# Side-chain swaps in a nanobody against glycosyltransferase EpsH

The target is EpsH, a bacterial glycosyltransferase, and the sequence used here may cover just one domain. The site is a patch of helices and loops that mixes hydrophobic side chains, charged residues and exposed backbone.

Target sequence: MISVIIPAYNATKTIGACLKSVFAQSYKDIEVIIVNDGSTDDLNSALLCVTGKFVVYEQDNQGAPAARNFGFKQSHGESVIFLDADIIMNPKMLEKLHLALKADPEAAFAYSSFYWGWKKFKLWLFSYEKLKEMPYIHTSALIRREVFPGFDIGIKKFQDWDLFLTIAENDGKGVFIAEPLFKVTAKGTMSSWLPSFVYRLPFLRFRAKDKYLEAKEIIRKKHRI

Starting nanobody (VHH, 121 residues): EVQLVESGGGVVQPGGSLRLSCAASGFTFSTRWMSWVRQAPGKGPEWVSWINPLGFNTFYADSVKGRFTISRDNSKNTLYLQMNSLRPEDTALYYCARDLGWRPNRKSKYSSQGTLVTVSS

Structure prediction before any mutation:
């Protein structure tokens, strides 16, 4: 069984399409857990329009790390996937990730390429050395339950980088599927991943570039990299 | 350098309780799987308990399940083992260990010292 854990905050406009893609999966042995992280929009009305079996938990707003950790504690699947409420999955995504983990007992997780809006992020094979240089693995990977270290609630940005660095420094490796198995919509996400090439594009600047560099140094210090 | 320092051992009667502590330094404690390992006189190491970095997942050997509780405080870089309903067969030198991997039976790095637990009437 796979536990699909969806942290949701003000996701009324995206959660319907996200859940439709979850219930359209070819892999049927799933539990779906939604953690409403103190939404101020009408999220619950949007959820009533969705056909499928899921459980909703409520909490005061504490951020994605806390919501994901809470959803994990409520879950029972042998593997888990943390799916942001603005993601649309390919119908074969969970099946392909599951088979990849089944075929490689030494792998801690399985991950794939993806689209961010119209842009394809091809990615590459798992490399701990490359991961130490930059974040490149999206949170929406299939992780063995016993491998999951928890999300550090003190990390404000790069939560997925922190997660996968923690797994990797404990001899956890990923198996890569070179197919775009999901799409992140163009609207914001709780994820803070960015490929390293973004920092080298002179015309594509973040308003808080110093803020991102500061957050990167927090991760580097924590993991001694 | 990695340092692991155990404390809290001693002599206790059968049915008694002890709480072991392990102070950790020289690495990022909050990112590592930690274990308790024991070695009884004349026996090889026995893996007793395991805990994930943030304390969500715990594992116990069948011999101690329901009697021992592993925990951690990442703000103090300290690992704990609460041992209840102690038996003479629990007599051993107890070590905390930093696991080299995420699997409970993987190789571990641990101190040469340990803390002695003796259960006798």

Nobody has measured binding here, so every structure and outcome is a computed prediction. Numbering is sequential along each chain and follows no antibody scheme.

At the start, the binder covers the target's Arg145 to Phe151 stretch and nearby Glu169 and Asn170, reaching out to Lys73, Glu106 and Lys222. Each mutant is built on and compared with the best design so far, which I call the template.

## p.Pro53Gly

Binder Pro53 rests against the target's Pro149 and Thr166. In the p.Pro53Gly variant, the binder's predicted hold on the target is about the same, and the template stays.

Glycine makes no lasting contact, while binder Phe56 picks up target Pro149. Either the proline ring contributes little or the new contact offsets its loss.

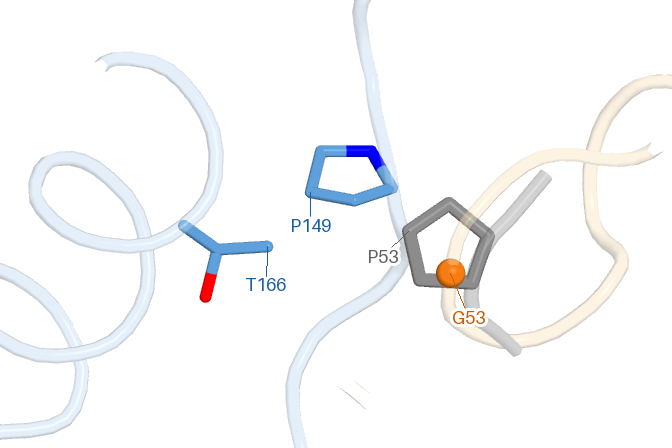
The p.Pro53Gly swap beside target Pro149 and Thr166, with the old side chain gray, the new residue orange and the target's residues blue. Only one of the repeated predictions is pictured each time, with dashes for its possible hydrogen bonds; some don't hold up in repeat predictions, and the text doesn't count them.

## p.Thr31Tyr

Binder Thr31 hydrogen-bonds to target Glu169, leans on Lys222 and bonds through its backbone to Asn170. The binder carrying p.Thr31Tyr is predicted to underperform the template, so threonine stays.

The mutant cannot be placed reliably on the target. A large phenol ring probably fits poorly where a short side chain puts its hydroxyl within reach of the glutamate.

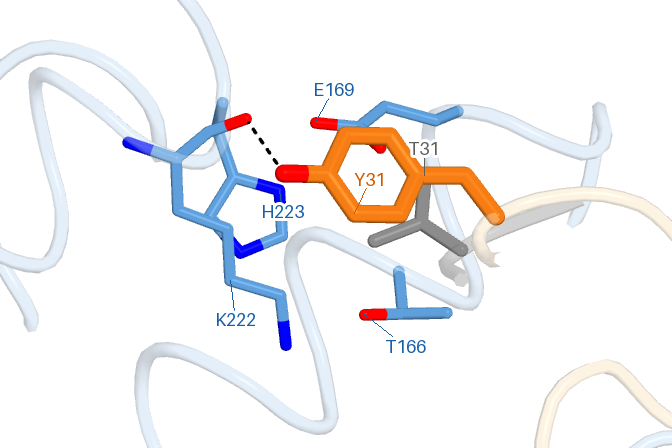
The p.Thr31Tyr swap with target Thr166, Glu169, Lys222 and His223.

## p.Asn52Met/p.Leu54Phe/p.Trp102Leu

Binder Asn52 hydrogen-bonds to the backbone of target Phe148, and binder Leu54 lies along target Pro149 to Phe151. Binder Trp102 covers target Ala108, Arg144, Glu146 and Val147. The short version for this triple swap: likely worse binding, and it is dropped.

No dependable binding geometry emerges. Losing the amide's hydrogen bond or the broad indole surface could be responsible, but the swaps cannot be judged separately.

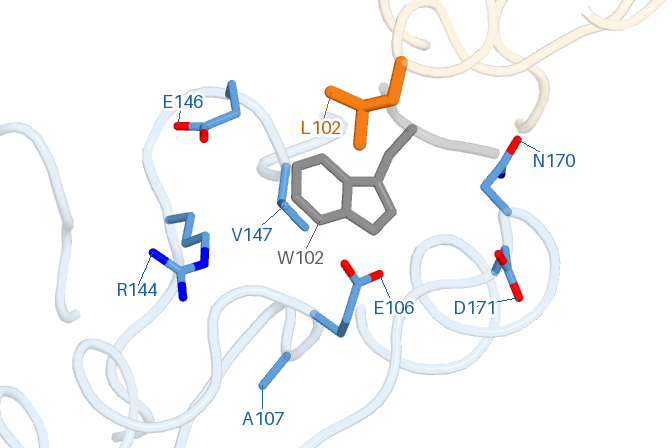
The p.Trp102Leu swap laid onto the earlier design's pose, near target residues including Arg144, Glu146 and Val147.

## p.Arg32Tyr

Binder Arg32 hydrogen-bonds to the backbone of target Glu169. When p.Arg32Tyr is introduced, the modelled complex is tighter, and this mutant becomes the template.

The tyrosine only grazes target Glu169 and Asn170, so its own contacts don't explain the gain. Elsewhere, binder Trp33 trades target Pro149 for Glu146, and binder Asn52 gains a hydrogen bond to the target's Pro149 backbone. Binder Leu54 and Trp102 lose their backbone hydrogen bonds.

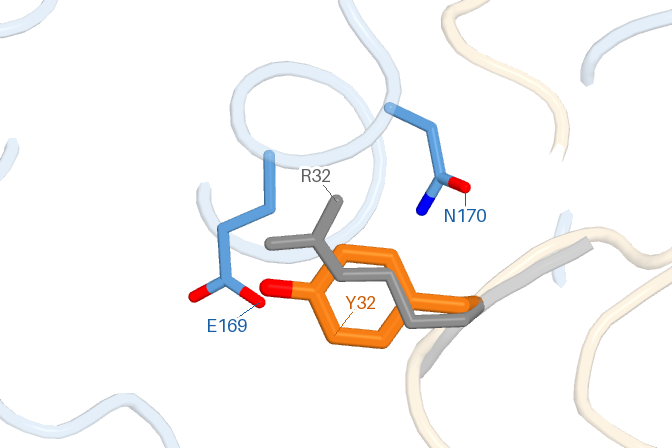
The p.Arg32Tyr swap next to target Glu169 and Asn170.

## p.Trp33Ile/p.Leu54Gly/p.Leu100Gly

Binder Trp33 presses on target Glu146, Val147 and Asn170. Binder Leu54 sits against target Gly150 and Phe151, while binder Leu100 just brushes target Asn170 and Asp171. In this variant, the binder's computed hold is weaker, so the template is kept.

Ile33 retains only target Asn170, Gly54 exchanges its packing for a backbone hydrogen bond to target Pro149, and Gly100 hardly reaches the target. Reduced packing at binder positions 33 and 54 is a plausible cause.

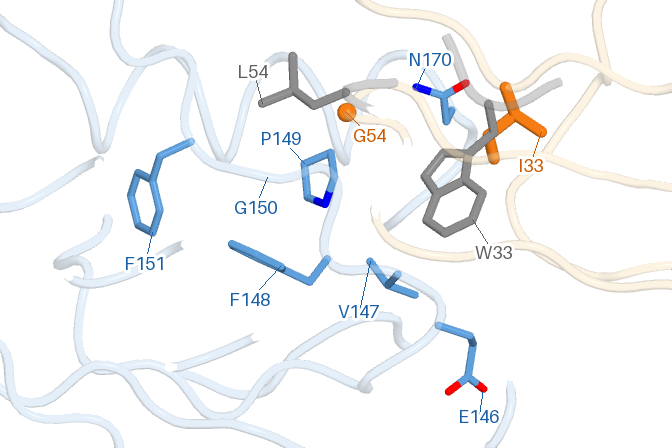
The p.Trp33Ile/p.Leu54Gly swaps with target Glu146 to Phe151 and Asn170.

## p.Trp33Phe/p.Leu100Gly

Again, binder Trp33 starts out against target Glu146, Val147 and Asn170, with binder Leu100 at the fringe. Here the binder carrying p.Trp33Phe/p.Leu100Gly is predicted to outperform the template by a wide margin, and both swaps carry forward.

Phe33 nestles against target Val147, Phe148, Pro149 and Asn170, keeping the backbone hydrogen bond to Asn170. Gly100 makes only glancing contact. The smaller ring seems to suit this largely hydrophobic spot, although the glycine may also help by letting its loop relax.

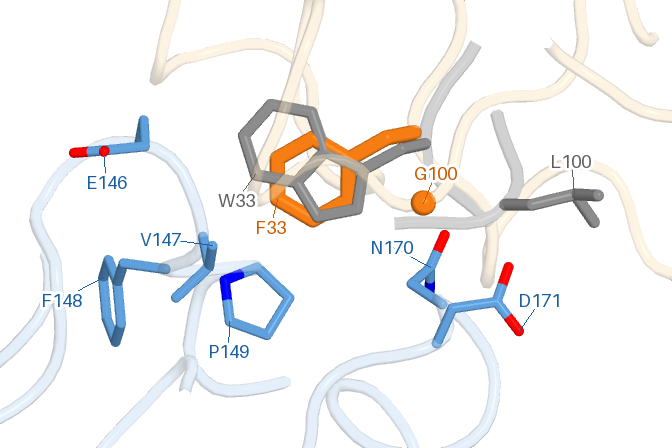
The p.Trp33Phe/p.Leu100Gly swaps with target Glu146 to Pro149, Asn170 and Asp171.

## p.Tyr32Arg/p.Leu54Glu/p.Pro104Arg

Binder Tyr32 skims target Glu169 and Asn170, binder Leu54 lies on target Gly150 and Phe151, and binder Pro104 has no consistent partner. When these swaps are introduced, the complex is predicted to be tighter, making this the new template.

The restored Arg32 hydrogen-bonds to target Asn170, and binder Thr31 bonds to target Glu169. Glu54 pairs backbone to backbone with target Pro149 and lies along Gly150 to Asp152, despite sharing that aspartate's negative charge. Arg104 finds no regular contact. The added hydrogen bonds may outweigh the repulsion, but no single swap can take the credit.

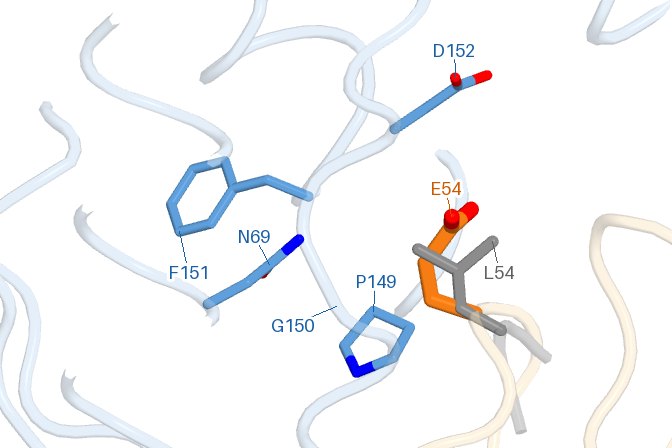
The p.Leu54Glu swap beside target Asn69 and Pro149 to Asp152.

## p.Phe33Trp/p.Asn52Arg

Binder Phe33 contacts target Val147 to Pro149 and Asn170, while binder Asn52 hydrogen-bonds to the backbone of target Phe148 and Pro149. The short version for p.Phe33Trp/p.Asn52Arg: likely much worse binding, and neither swap is kept.

The placement is too uncertain to read contacts from. Both residues grow while facing the same target segment, which suggests crowding. Earlier templates accommodate Trp33, so I suspect the arginine, though it is not tested alone.

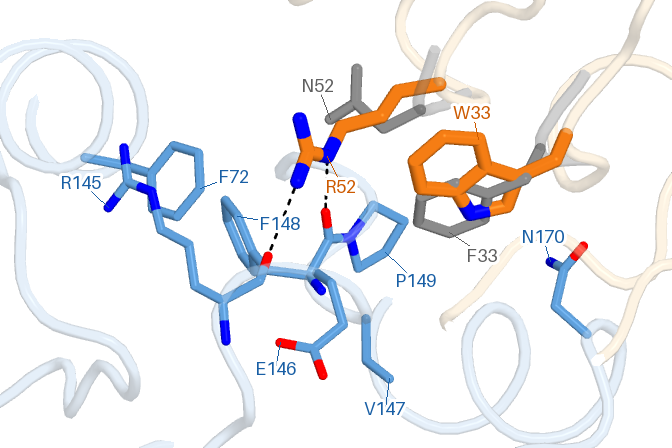
The p.Phe33Trp/p.Asn52Arg swaps with target Phe72, Arg145 to Pro149 and Asn170.

## p.Phe33Ile/p.Glu54Asn/p.Asn57Gly

Binder Phe33 and Glu54 together span target Val147 to Asp152. Binder Asn57 touches target Phe72 and hydrogen-bonds to the backbone of Arg145 and Phe148. In this variant, the binder's expected hold is far weaker, and the template stands.

The mutant has no trustworthy position on the target. Glycine cannot reproduce an amide side chain's hydrogen bonds and isoleucine lacks a flat ring, so several losses may add up.

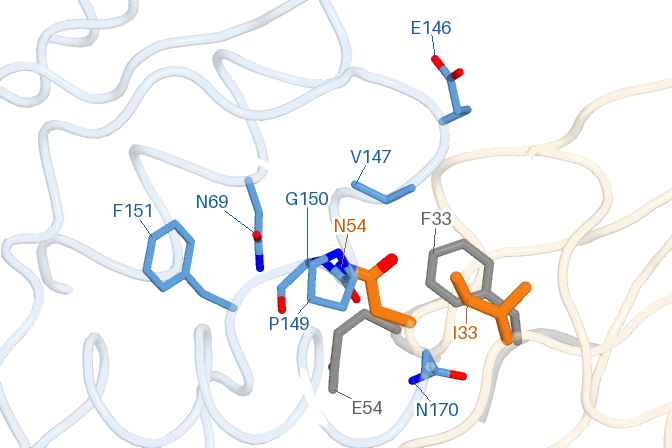
The p.Phe33Ile/p.Glu54Asn swaps near target residues including Val147, Pro149, Phe151 and Asn170.

## p.Phe33Leu/p.Asn52Gln/p.Arg103Tyr

Binder Phe33 and Asn52 both engage target Phe148 and Pro149, and binder Arg103 forms a salt bridge with target Glu106. The binder carrying these swaps falls far short of the template in predicted binding and is set aside.

How it would sit is unresolved. Leucine keeps hydrophobicity but changes shape, glutamine keeps the amide but adds length, and tyrosine gives up the positive charge. Any of these could matter.

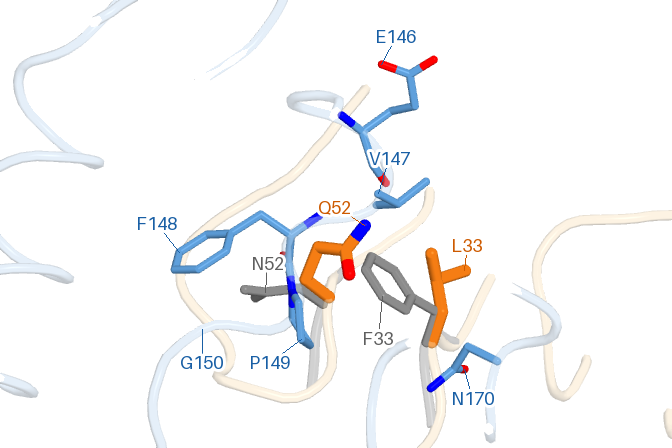
The p.Phe33Leu/p.Asn52Gln swaps laid onto the earlier design's pose, with target Glu146 to Gly150 and Asn170.

## p.Glu54Val

Binder Glu54 runs along target Gly150, Phe151 and the like-charged Asp152, with a backbone hydrogen bond to Pro149. When p.Glu54Val is introduced, the modelled complex is about as tight as before, so glutamate stays.

Valine keeps the backbone bond but rests only on target Gly150. Binder Pro53 gains target Thr166, while binder Phe33 loses target Phe148. Relief from charge repulsion may balance the lost packing, or this side chain may simply matter little.

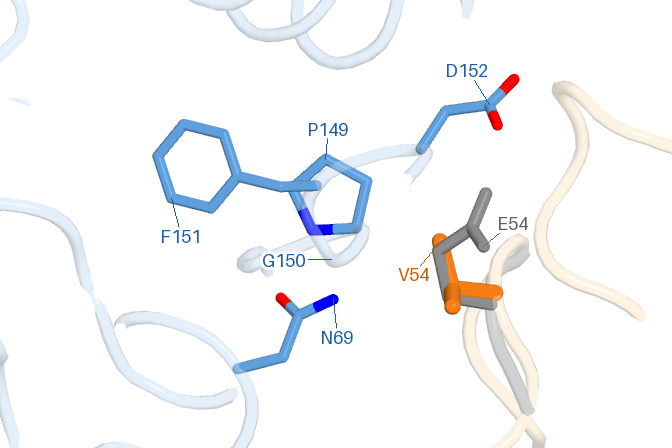
The p.Glu54Val swap beside target Asn69 and Pro149 to Asp152.

## p.Glu54Lys/p.Phe56His/p.Trp102Phe

Binder Glu54 neighbours target Asp152, and binder Phe56 sits among target Asn69, Phe72, Lys73, Phe148 and Gly150. Binder Trp102 covers target Glu106, Glu146 and Val147. The short version for this mutant: likely far worse binding, leaving the template in place.

No convincing arrangement is found. Lysine might in principle pair with the aspartate, but any benefit may be swamped by a more polar ring at binder position 56 and a smaller one at 102.

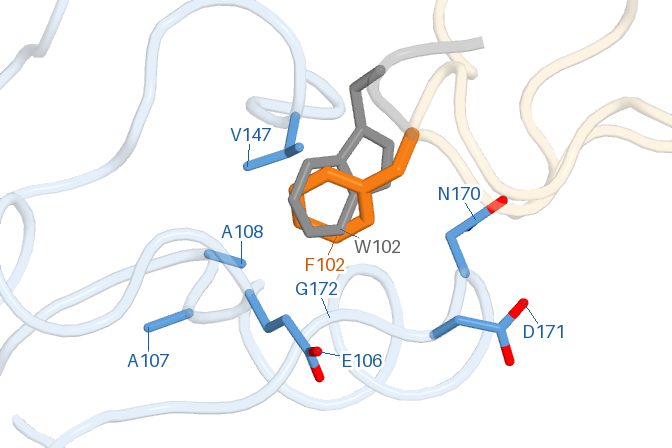
The p.Trp102Phe swap with target Glu106 to Ala108, Val147 and Asn170 to Gly172.

## p.Phe33Ile

This swap changes only binder Phe33, the ring against target Val147, Phe148, Pro149 and Asn170. In the p.Phe33Ile variant, the binder's predicted hold is far weaker, and phenylalanine is retained.

The new contacts cannot be assigned with confidence, but the loss does trace to one position. Hydrophobicity alone appears insufficient, perhaps because a branched side chain cannot cover the surface that a flat ring does. This swap could also account for the losses in both earlier mutants containing Ile33.

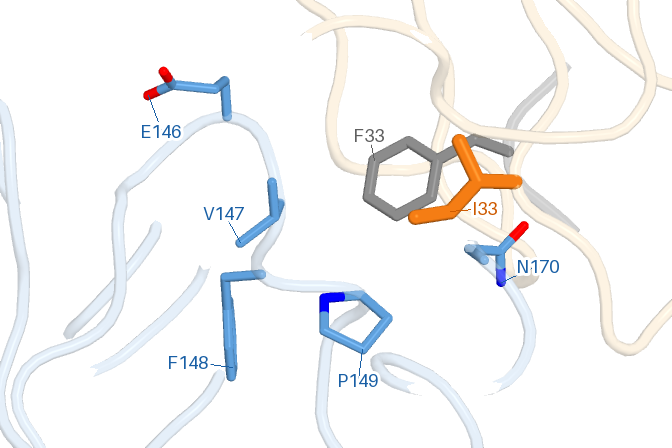
The p.Phe33Ile swap with target Glu146 to Pro149 and Asn170.

## p.Asn52Ile/p.Pro53Trp/p.Trp102Leu

Binder Asn52 bonds to the target backbone at Phe148 and Pro149, and binder Pro53 touches that same proline. Binder Trp102 lies over target Glu106, Glu146 and Val147. The binder carrying all three swaps is predicted to trail the template by a long way and is not kept.

Its docking remains uncertain. Removing the amide, adding bulk next door and shrinking the tryptophan are all plausible causes.

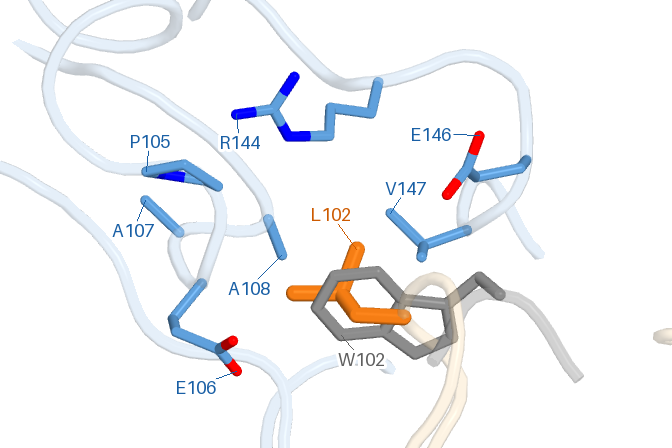
The p.Trp102Leu swap with target Pro105 to Ala108, Arg144, Glu146 and Val147.

## p.Trp33Phe/p.Leu54Glu/p.Leu100Gly/p.Pro104Arg, the net change

The best design overall comes from the p.Tyr32Arg/p.Leu54Glu/p.Pro104Arg step, which returns binder position 32 to its original arginine. It is predicted to bind far better than the starting nanobody, with a confidently modelled interface.

Final sequence: EVQLVESGGGVVQPGGSLRLSCAASGFTFSTRFMSWVRQAPGKGPEWVSWINPEGFNTFYADSVKGRFTISRDNSKNTLYLQMNSLRPEDTALYYCARDGGWRRNRKSKYSSQGTLVTVSS

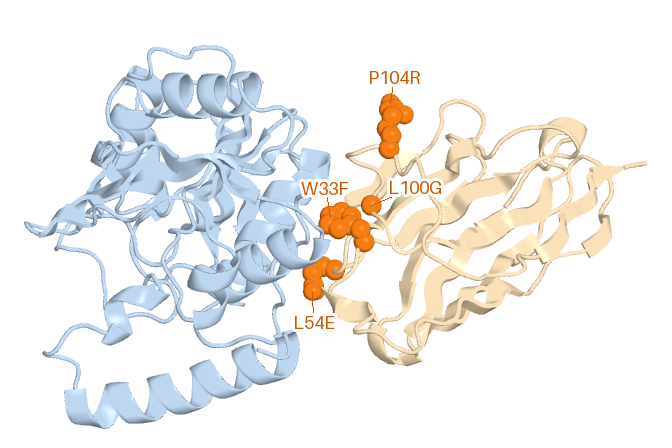
The whole final complex, with the target pale blue, the binder pale orange and side chains that differ from the start as orange spheres.

## What EpsH wants from a binder

The predictions favor phenylalanine at binder position 33, against target Val147 to Pro149 and Asn170. Isoleucine is the clearest thing to avoid there. Leucine and tryptophan also look poorer, though only in comparisons involving other swaps.

They also appear to favor short polar side chains on the binder: Thr31 for target Glu169, and Asn52 and Asn57 for the exposed backbone around target Phe148. Binder Phe56 and Trp102 supply aromatic packing, and binder Arg103 pairs with target Glu106. Except for Thr31, the case for these rests on modelled contacts and combined swaps.

Binder positions 53 and 54 look more forgiving, accepting glycine and valine respectively with little predicted change. Beyond keeping Phe33, the predictions favor designs that avoid tyrosine at binder position 31, leave the asparagines at 52 and 57 intact, and do not shrink the rings at 56 and 102.